# Antibody Fv variants against a DUF4180 domain-containing protein

The target is a DUF4180 domain-containing protein from Bacillota, or possibly one domain of it: MKYRLITKNDKSYIMCDEIKICSEQDILDIISACFGNKIYSLIIDGNTLSEDFYDLKTKLLGMALQKFIIYNIKVVFIIEKERTISDRFKELVLEINKGDNFRVFYSVEDAEKWLLR

The starting Fv, with each chain numbered sequentially: VH: EVQLVESGGGLVQPGGSLRLSCAASGFTFSEHSMNWVRQAPGKGLEWVGEIMEKALFYTTHYAESVKGRFTISRDDSKNSLYLQMNSLKTEDTAVYYCARGEISMEGGRLFLRGLDPWGQGTTVTVSS VL: DIVMTQTPLSLSVTPGQPASISCKSSQSLLRNNGRTLLNWVLQKPGQSPQRLIYEASNRDSGVPDRFSGSGSGTDFTLKISRVEAEDVGVYYCMQDLKDPTFGQGTKLEIK

The predicted pose of the binder on its target:
């Protein structure tokens, strides 16, 4: 499982931007990395998510979000502004951005501002 | 056995409102997306919209023909799906079906199985 | 929206004879992961719709093996090898790649 540990202003997060995230097991491996490092703040590069995660009907993203909530892991997804996403996915982004567990941003800078506050 | 039963249809004037209900039984309602589909008299099927399960924050998505006028909601504690229809038009006249979104794992492979089951439908007539 | 076009719109078949229904989509229903998001649905007289085929070629549980789905990309076919009286109804293809859309329906009747 490849991930990076980033520390800024004495606060740390895990960055997932090198491996593809294709399955429930990949999500469980990420959660294991959070617990092993005692870091519960996470940035996921949206380019690492497989097409099945972007298709809400597969339930893979729903499973992932539920597990992150259960384990109290705060997650930012970085999704490029120009990326084509479905109207279904856009509606999900609007809903998750209302809470405190998840955000979708275009840049790591914005992600760090929210995540490390 | 899995069942979906719609209710709340009736006759309403253009510009009026109506609320449809769908009672679910025989499966874990909270784990499934739910859909509304309608069928105008003598016509084919037209998808109206969907509401996702709790894990996806009950997000909704609508056909353009109803967006802004119809609202889908659910109450997982009552195993119930709802369709609030406002600003009704004569072209909204149809039989309204609720339908469950389904997936399965077969031999370790994920399948997207579409909509099953469907309810028996409830009739909405919009006429002056 | 993805437009689904069915042919024929009406089909009258002698019992025991084969039937074939064509469905064309305005764009490919094949995802880059190999999934083809095309379903077939039957609405028998006086009944609600029921699923027959999912992901182009997979029969739903309880569907007789005389029903088969085939095709990929934009061209799909539902075949009934031997039509029986219980097969009467309206057949719809449905795509679920985007907001679901249905074909116009094919009414199957017995001669």
């Amino acid at each position: 499982m490849k991930y990076r540990l980033i520390t800024k202003n004495d606060k740390s997060y895990i960055m997932c931007d090198e491996i593809k995230i294709c399955s429930e097991q990949d999500i469980l491996d990420i959660i294991s990395a959070c617990f092993g490092n005692k870091i519960y703040s996470l940035i996921i590069d949206g380019n690492t998510l497989s097409e099945d995660f972007y298709d809400l009907k597969t339930k893979l993203l729903g499973m992932a979000l539920q597990k992150f909530i259960i384990y109290n892991i705060k997650v930012v997804f970085i999704i490029e502004k120009e990326r084509t996403i479905s109207d279904r996915f856009k509606e999900l982004v609007l809903e998750i951005n209302k809470g405190d567990n998840f955000r979708v941003f275009y840049s790591v800078e914005d992600a760090e501002k929210w995540l490390l506050r | 056995e899995v069942q979906l039963v719609e209710s709340g249809g009736g006759l309403v004037q253009p510009g009026g409102s109506l609320r449809l209900s769908c009672a679910a039984s025989g499966f874990t309602f909270s784990e499934h997306s739910m859909n509304w589909v309608r069928q105008a008299p003598g016509k084919g099927l037209e998808w109206v919209g969907e509401i996702m399960e709790k894990a996806l924050f009950y997000t909704t998505h609508y056909a353009e023909s109803v967006k802004g006028r119809f609202t889908i909601s659910r109450d997982d504690s009552k195993n119930s799906l709802y369709l609030q229809m406002n600003s009704l038009k004569t072209e909204d006249t149809a039989v309204y079906y609720c339908a469950r979104g389904e997936i399965s794992m077969e031999g370790g492979r994920l399948f997207l199985r579409g909509l099953d089951p469907w309810g028996q439908g409830t009739t909405v007539t919009v006429s002056s | 929206d993805i437009v689904m076009t069915q042919t024929p719109l009406s089909l009258s078949v002698t019992p025991g004879q084969p039937a074939s229904i064509s469905c064309k989509s305005s764009q490919s229903l094949l995802r880059n992961n190999g999934r083809t998001l095309l379903n077939w649905v039957l609405q028998k007289p006086g009944q609600s719709p029921q699923r027959l085929i999912y992901e182009a070629s997979n029969r739903d549980s309880g569907v007789p093996d005389r029903f088969s789905g085939s095709g990929s990309g934009t061209d799909f076919t539902l075949k009934i090898s031997r039509v029986e009286a219980e097969d009467v109804g309206v057949y719809y293809c449905m795509q679920d790649l985007k907001d679901p859309t249905f074909g116009q329906g094919t009414k199957l009747e017995i001669k």

All structures and binding effects described here are predicted by computation, and none is an experimental measurement.

## CDR-H2 and the target's hydrophobic surface

The first variant carries heavy p.Phe57Lys, and computed binding goes down. In the parent sequence, the phenylalanine ring rests against target Ile96 and Phe102. With lysine, the complex cannot be modelled reliably, so its new contacts are unknown. A charged side chain is probably a poor partner for these nonpolar residues.

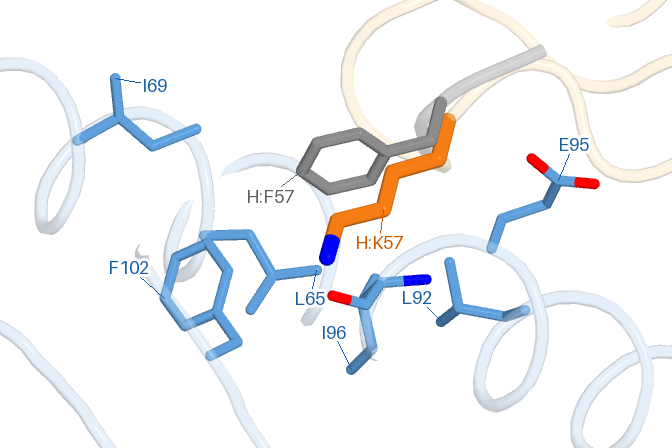
Heavy p.Phe57Lys laid onto the parent's pose, with the old side chain in gray, the new one in orange, and target residues including Ile96 and Phe102 in blue. Each close-up shows one of several predicted models, with close polar atoms joined by dashes; the text follows the consensus of the predictions, so the two can differ.

For heavy p.Phe57Val, the predicted effect is also negative. Again the Fv has no dependable placement on the target. Valine is nonpolar but short, which suggests that hydrophobicity alone is insufficient and that reaching target Ile96 and Phe102 takes bulk. Heavy Phe57 stays.

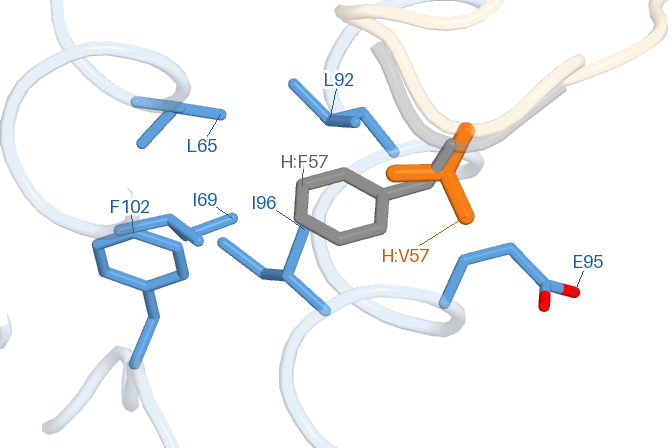
Heavy p.Phe57Val, shown with target Leu65, Leu92, Ile96 and Phe102.

With heavy p.Ala55Pro, computed binding goes up sharply, and this variant becomes the parent sequence. Alanine lies against target Gly62, whereas proline keeps that contact and extends to target Gln66. Glycine leaves an opening on a helix surface, and proline's compact ring may fill it while stiffening the antibody loop. The gain comes despite the loss of a salt bridge between light Arg31 and target Asp52.

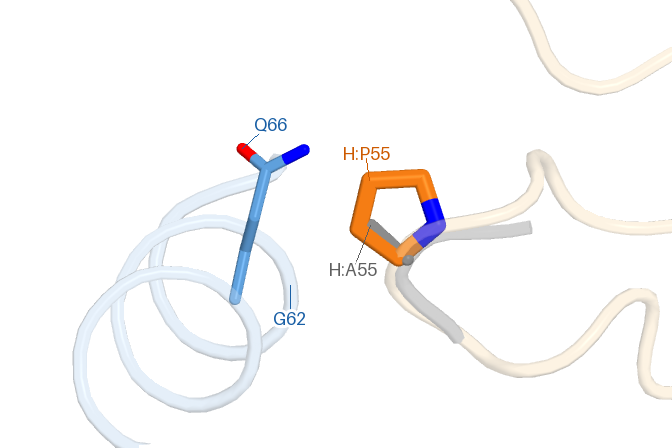
Heavy p.Ala55Pro beside target Gly62 and Gln66.

## The light chain and the target's charged residues

Light p.Asp96Ile has a strongly negative predicted effect. In the parent sequence, this CDR-L3 aspartate sits against target Lys57, shares a backbone hydrogen bond with it, and forms salt bridges to target Lys57 and Arg88. Isoleucine holds no lasting contact, and the Fv adopts a different pose. The negative charge probably helps to position the antibody on these basic residues.

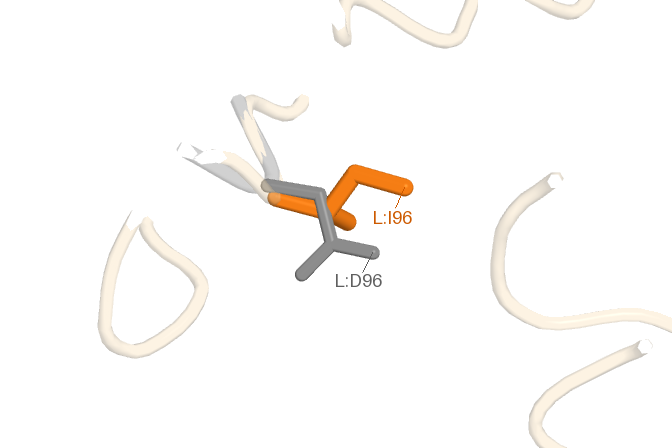
Light p.Asp96Ile, with the parent Fv laid onto the variant's pose.

In CDR-L1, light p.Arg31Asn leaves computed binding about the same. Arginine hydrogen-bonds to the backbone of target Glu51 and pairs with the charges of target Glu51 and Asp55, while asparagine only grazes Asp55. Meanwhile, the framework residue heavy His61 gains packing and a hydrogen bond with target Glu91. This may compensate, or the salt bridges may be worth little, as is common where water competes for the charges. The arginine is kept.

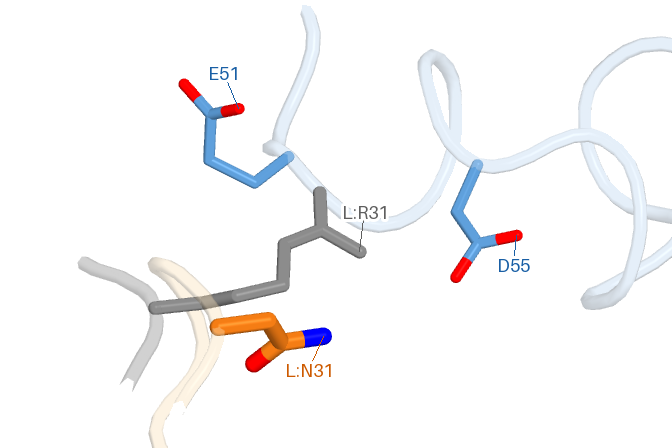
Light p.Arg31Asn, shown with target Glu51 and Asp55.

Light p.Asp96Tyr sends computed binding far down. Tyrosine merely brushes target Lys57 and replaces neither the hydrogen bond nor the salt bridges. The pose shifts, and the heavy chain is affected too: heavy Glu31 loses its backbone hydrogen bond to target Lys59, heavy Glu50 its packing against target Arg88, and heavy Leu56 its contact with target Leu61. A large neutral ring appears to be no substitute for the small acid.

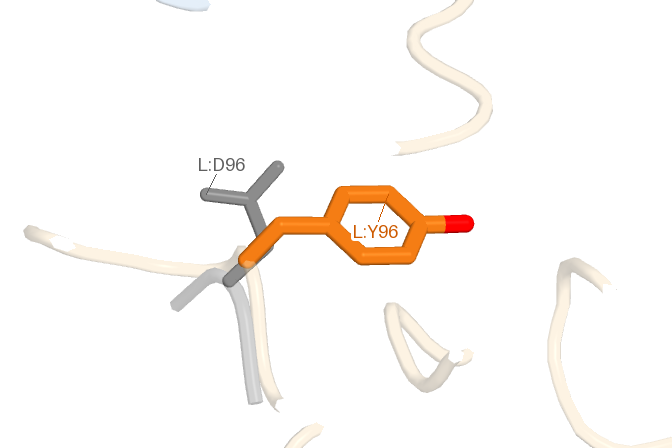
Light p.Asp96Tyr, with the parent Fv superimposed on the new pose.

## CDR-H2 around target Gly62

The predicted effect of heavy p.Pro55Gly is negative. Proline's packing against target Gly62 and Gln66 gives way to faint contact with target Gly62 and Leu65. Glycine has no side chain and allows more backbone motion, and either feature could weaken the fit.

Nearby, heavy Phe57 picks up target Leu65 and heavy Thr59 picks up target Glu95. However, heavy Leu56 parts from target Leu61, heavy His61 parts from target Asp87, and light Asp96 loses its salt bridge to target Arg88.

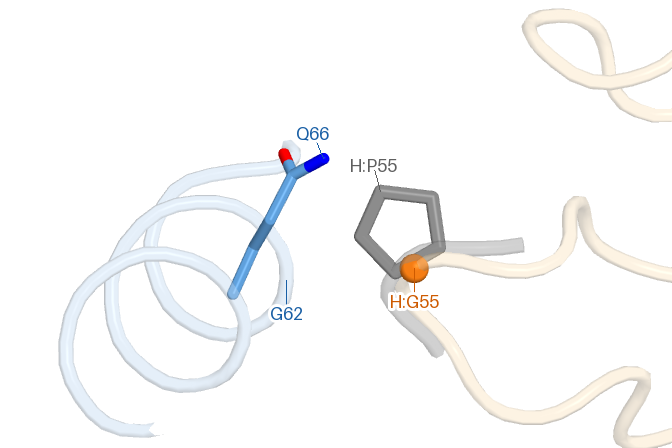
Heavy p.Pro55Gly, shown with target Gly62 and Gln66.

One position along, heavy p.Leu56Glu brings computed binding down. The leucine nestles among target Leu56, Leu61, Gly62 and Leu92, of which glutamate retains only Gly62. Burying a carboxylate among leucines is costly, which may explain why the pose shifts.

In the new arrangement, salt bridges join heavy Glu50 to target Lys57 and heavy Glu53 to target Lys59. Lost are the hydrogen bond from heavy Glu31 to target Lys59 and the packing of heavy Glu50 and His61 against target Arg88 and Asp87, respectively. The parent sequence retains heavy Pro55 and Leu56.

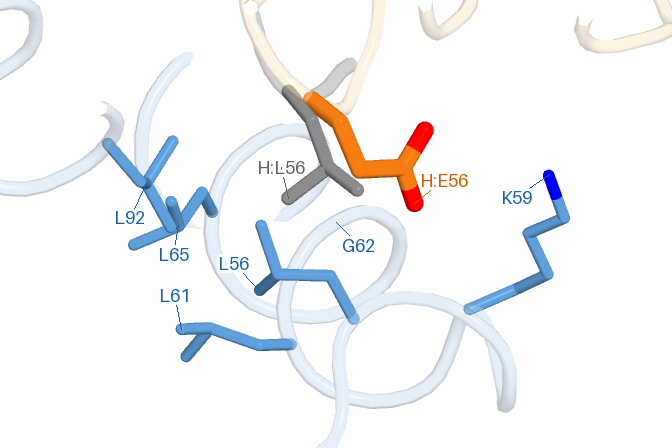
Heavy p.Leu56Glu, shown with target Leu56, Lys59, Leu61, Gly62 and Leu92.

## The loops facing target Glu51 to Lys59

Light p.Asn33His is roughly neutral for computed binding. The asparagine touches target Glu51 and hydrogen-bonds to target Asp52, whereas histidine finds no consistent partner. Heavy Ile103 also loses contact with target Thr58. These interactions seem dispensable, but the mutation offers no advantage and is not carried forward.

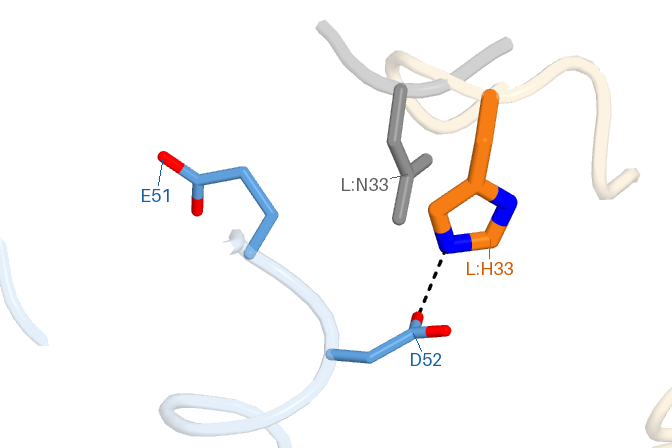
Light p.Asn33His, shown with target Glu51 and Asp52.

With light p.Asp96Gln, computed binding goes down steeply. The model cannot place this variant with confidence, so there are no new contacts to compare with the aspartate's links to target Lys57 and Arg88. Glutamine can form hydrogen bonds but, like isoleucine and tyrosine, is uncharged. Their shared outcome points to charge as the likely requirement, although aspartate's small size may also matter.

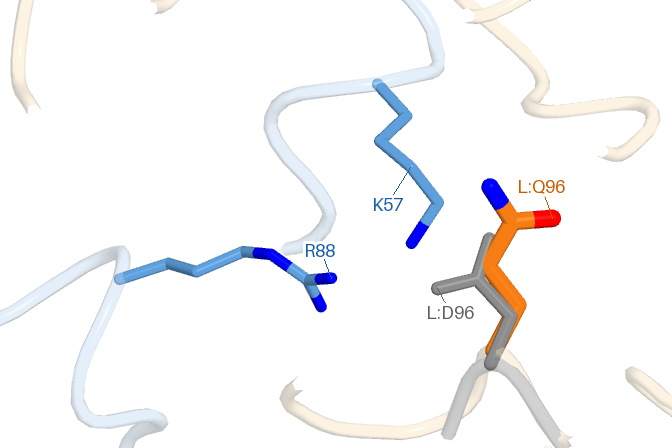
Light p.Asp96Gln laid onto the parent's pose, with target Lys57 and Arg88.

In CDR-H3, heavy p.Ile103Thr has a positive predicted effect and joins heavy Pro55 in the parent sequence. Isoleucine leans on target Thr58 and Lys59, while threonine instead hydrogen-bonds to the backbone of target Lys57. Elsewhere, light Asp96 loses its backbone hydrogen bond with that lysine, and heavy Leu56 loses contact with target Leu61. Threonine is both smaller and more polar than isoleucine, and this comparison alone cannot separate the two properties.

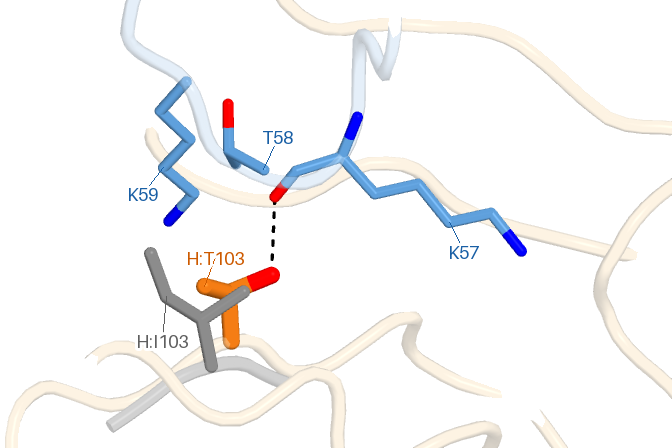
Heavy p.Ile103Thr beside target Lys57, Thr58 and Lys59.

## Packing along CDR-H2

For heavy p.Pro55Ser, the predicted effect is strongly negative. Serine still meets target Gly62 but no longer reaches target Gln66, and a new salt bridge from light Asp99 to target Arg88 does not make up the difference. Alanine, glycine and serine all lack both the ring and the Gln66 contact, supporting the idea that proline's shape suits this site.

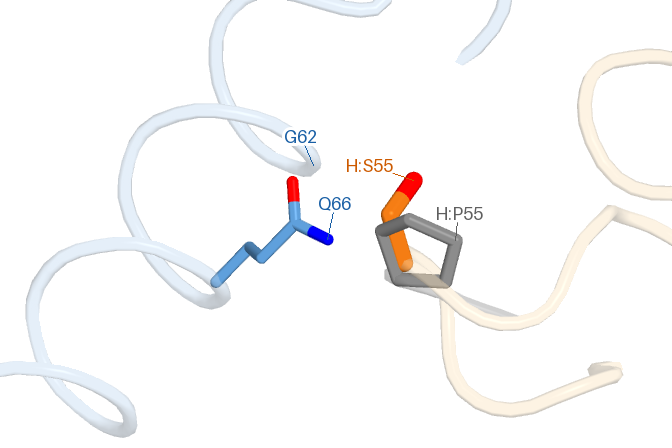
Heavy p.Pro55Ser, shown with target Gly62 and Gln66.

Heavy p.Phe57Trp leaves computed binding essentially unchanged. Tryptophan preserves the contacts with target Ile96 and Phe102 and spreads onto target Leu65, Ile69, Leu92 and Glu95. The light chain also gains contacts, including backbone hydrogen bonds with target Glu51 and Lys57. The contacts do not explain why this broader footprint brings no benefit. Either aromatic ring seems adequate, and phenylalanine remains.

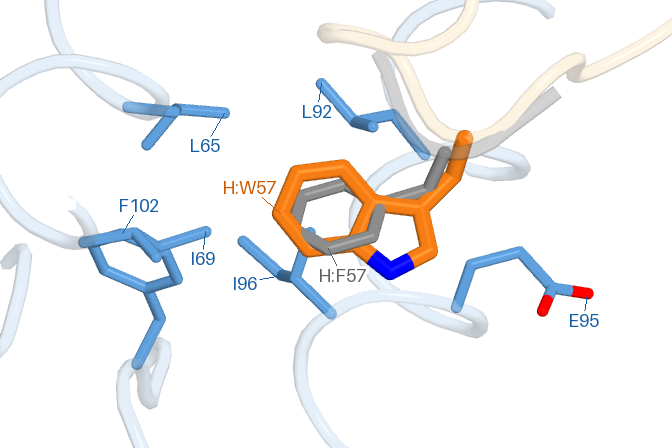
Heavy p.Phe57Trp among target Leu65, Ile69, Leu92, Glu95, Ile96 and Phe102.

With heavy p.Met52Phe, computed binding goes up, and the mutation enters the parent sequence. Methionine contacts target Leu56, while phenylalanine covers both that leucine and target Lys57. A rigid, flat ring may fit the leucine and the lysine's hydrocarbon stem better than a flexible chain does. Heavy Leu56 also regains target Leu61, and light Asp96 recovers its backbone hydrogen bond with target Lys57.

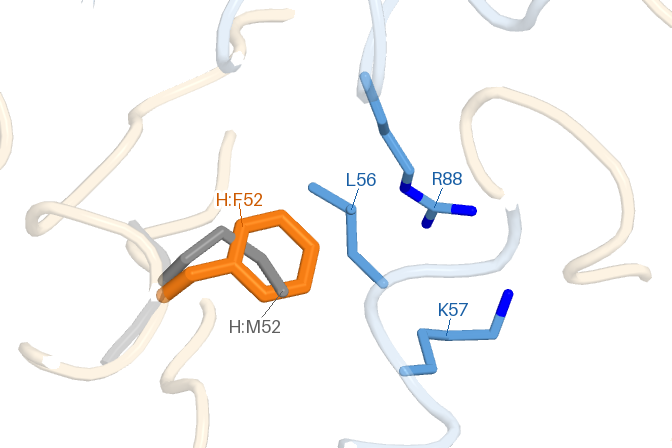
Heavy p.Met52Phe, shown with target Leu56, Lys57 and Arg88.

## Polar contacts from CDR-L1 and CDR-H3

Made in this newer parent sequence, light p.Arg31Asn again has a neutral predicted effect. Here arginine forms salt bridges with target Glu51, Asp52 and Asp55, along with a hydrogen bond to the Glu51 backbone. Asparagine makes no persistent contact, though light Asn33 gains packing against target Asp52. Arginine stays, but the same outcome in two backgrounds suggests that its network contributes little overall.

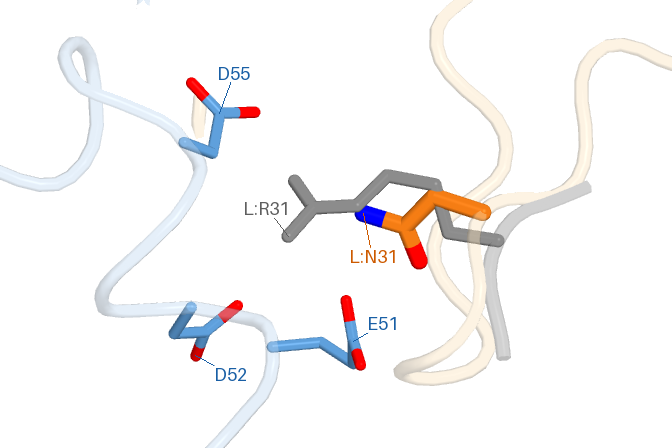
Light p.Arg31Asn, shown with target Glu51, Asp52 and Asp55.

With heavy p.Thr103Val, computed binding holds about level, and threonine is retained. Valine trades the hydrogen bond to target Lys57 and the contact with target Thr58 for packing against target Lys59. Because valine resembles threonine in shape but has no hydroxyl, the earlier gain over isoleucine may owe more to smaller size than to hydrogen bonding.

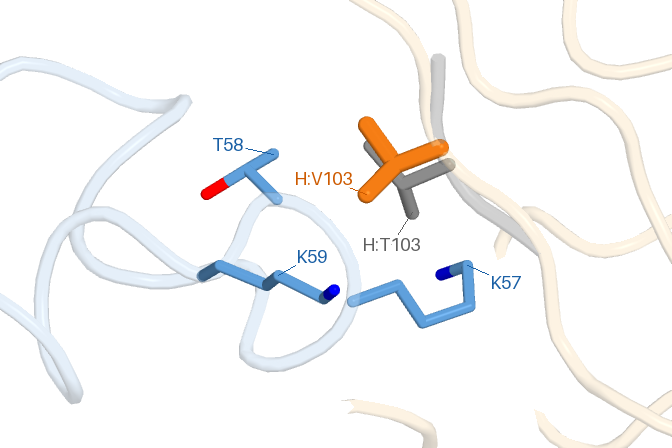
Heavy p.Thr103Val beside target Lys57, Thr58 and Lys59.

## The interface as a whole

The best design carries heavy p.Met52Phe + p.Ala55Pro + p.Ile103Thr and an unchanged light chain. Its computed binding is far above that of the starting Fv, and its interface is modelled with confidence.

Its sequence: VH: EVQLVESGGGLVQPGGSLRLSCAASGFTFSEHSMNWVRQAPGKGLEWVGEIFEKPLFYTTHYAESVKGRFTISRDDSKNSLYLQMNSLKTEDTAVYYCARGETSMEGGRLFLRGLDPWGQGTTVTVSS VL: DIVMTQTPLSLSVTPGQPASISCKSSQSLLRNNGRTLLNWVLQKPGQSPQRLIYEASNRDSGVPDRFSGSGSGTDFTLKISRVEAEDVGVYYCMQDLKDPTFGQGTKLEIK

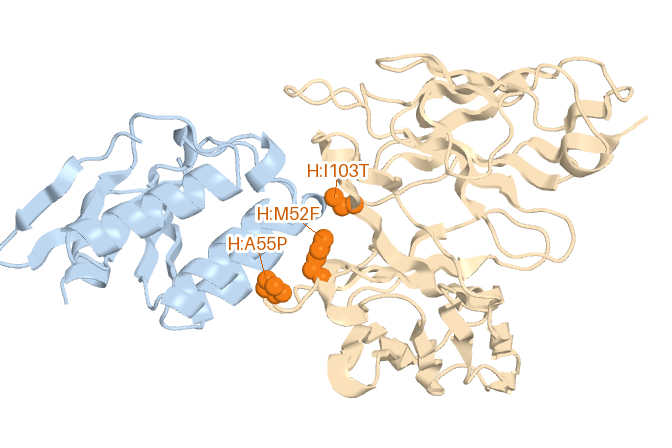
The whole final complex, with the target in pale blue, the Fv in pale orange, and the side chains that differ from the start as orange spheres.

Against this target, the predictions favor a hydrophobic CDR-H2 surface. That means phenylalanine at heavy 52 over target Leu56 and Lys57, proline at heavy 55 against target Gly62 and Gln66, and leucine at heavy 56 among the target's leucines. Heavy 57 does best with a large aromatic ring facing target Ile96 and Phe102.

They also favor aspartate at light 96, beside target Lys57 and Arg88, and a small branched residue such as threonine or valine at heavy 103. Light 31 and 33 appear more forgiving. The changes predicted to cost binding, and so to be avoided, are neutral replacements for light Asp96, substitutes for heavy Pro55, a charge at heavy 56 or 57, and a short side chain at heavy 57.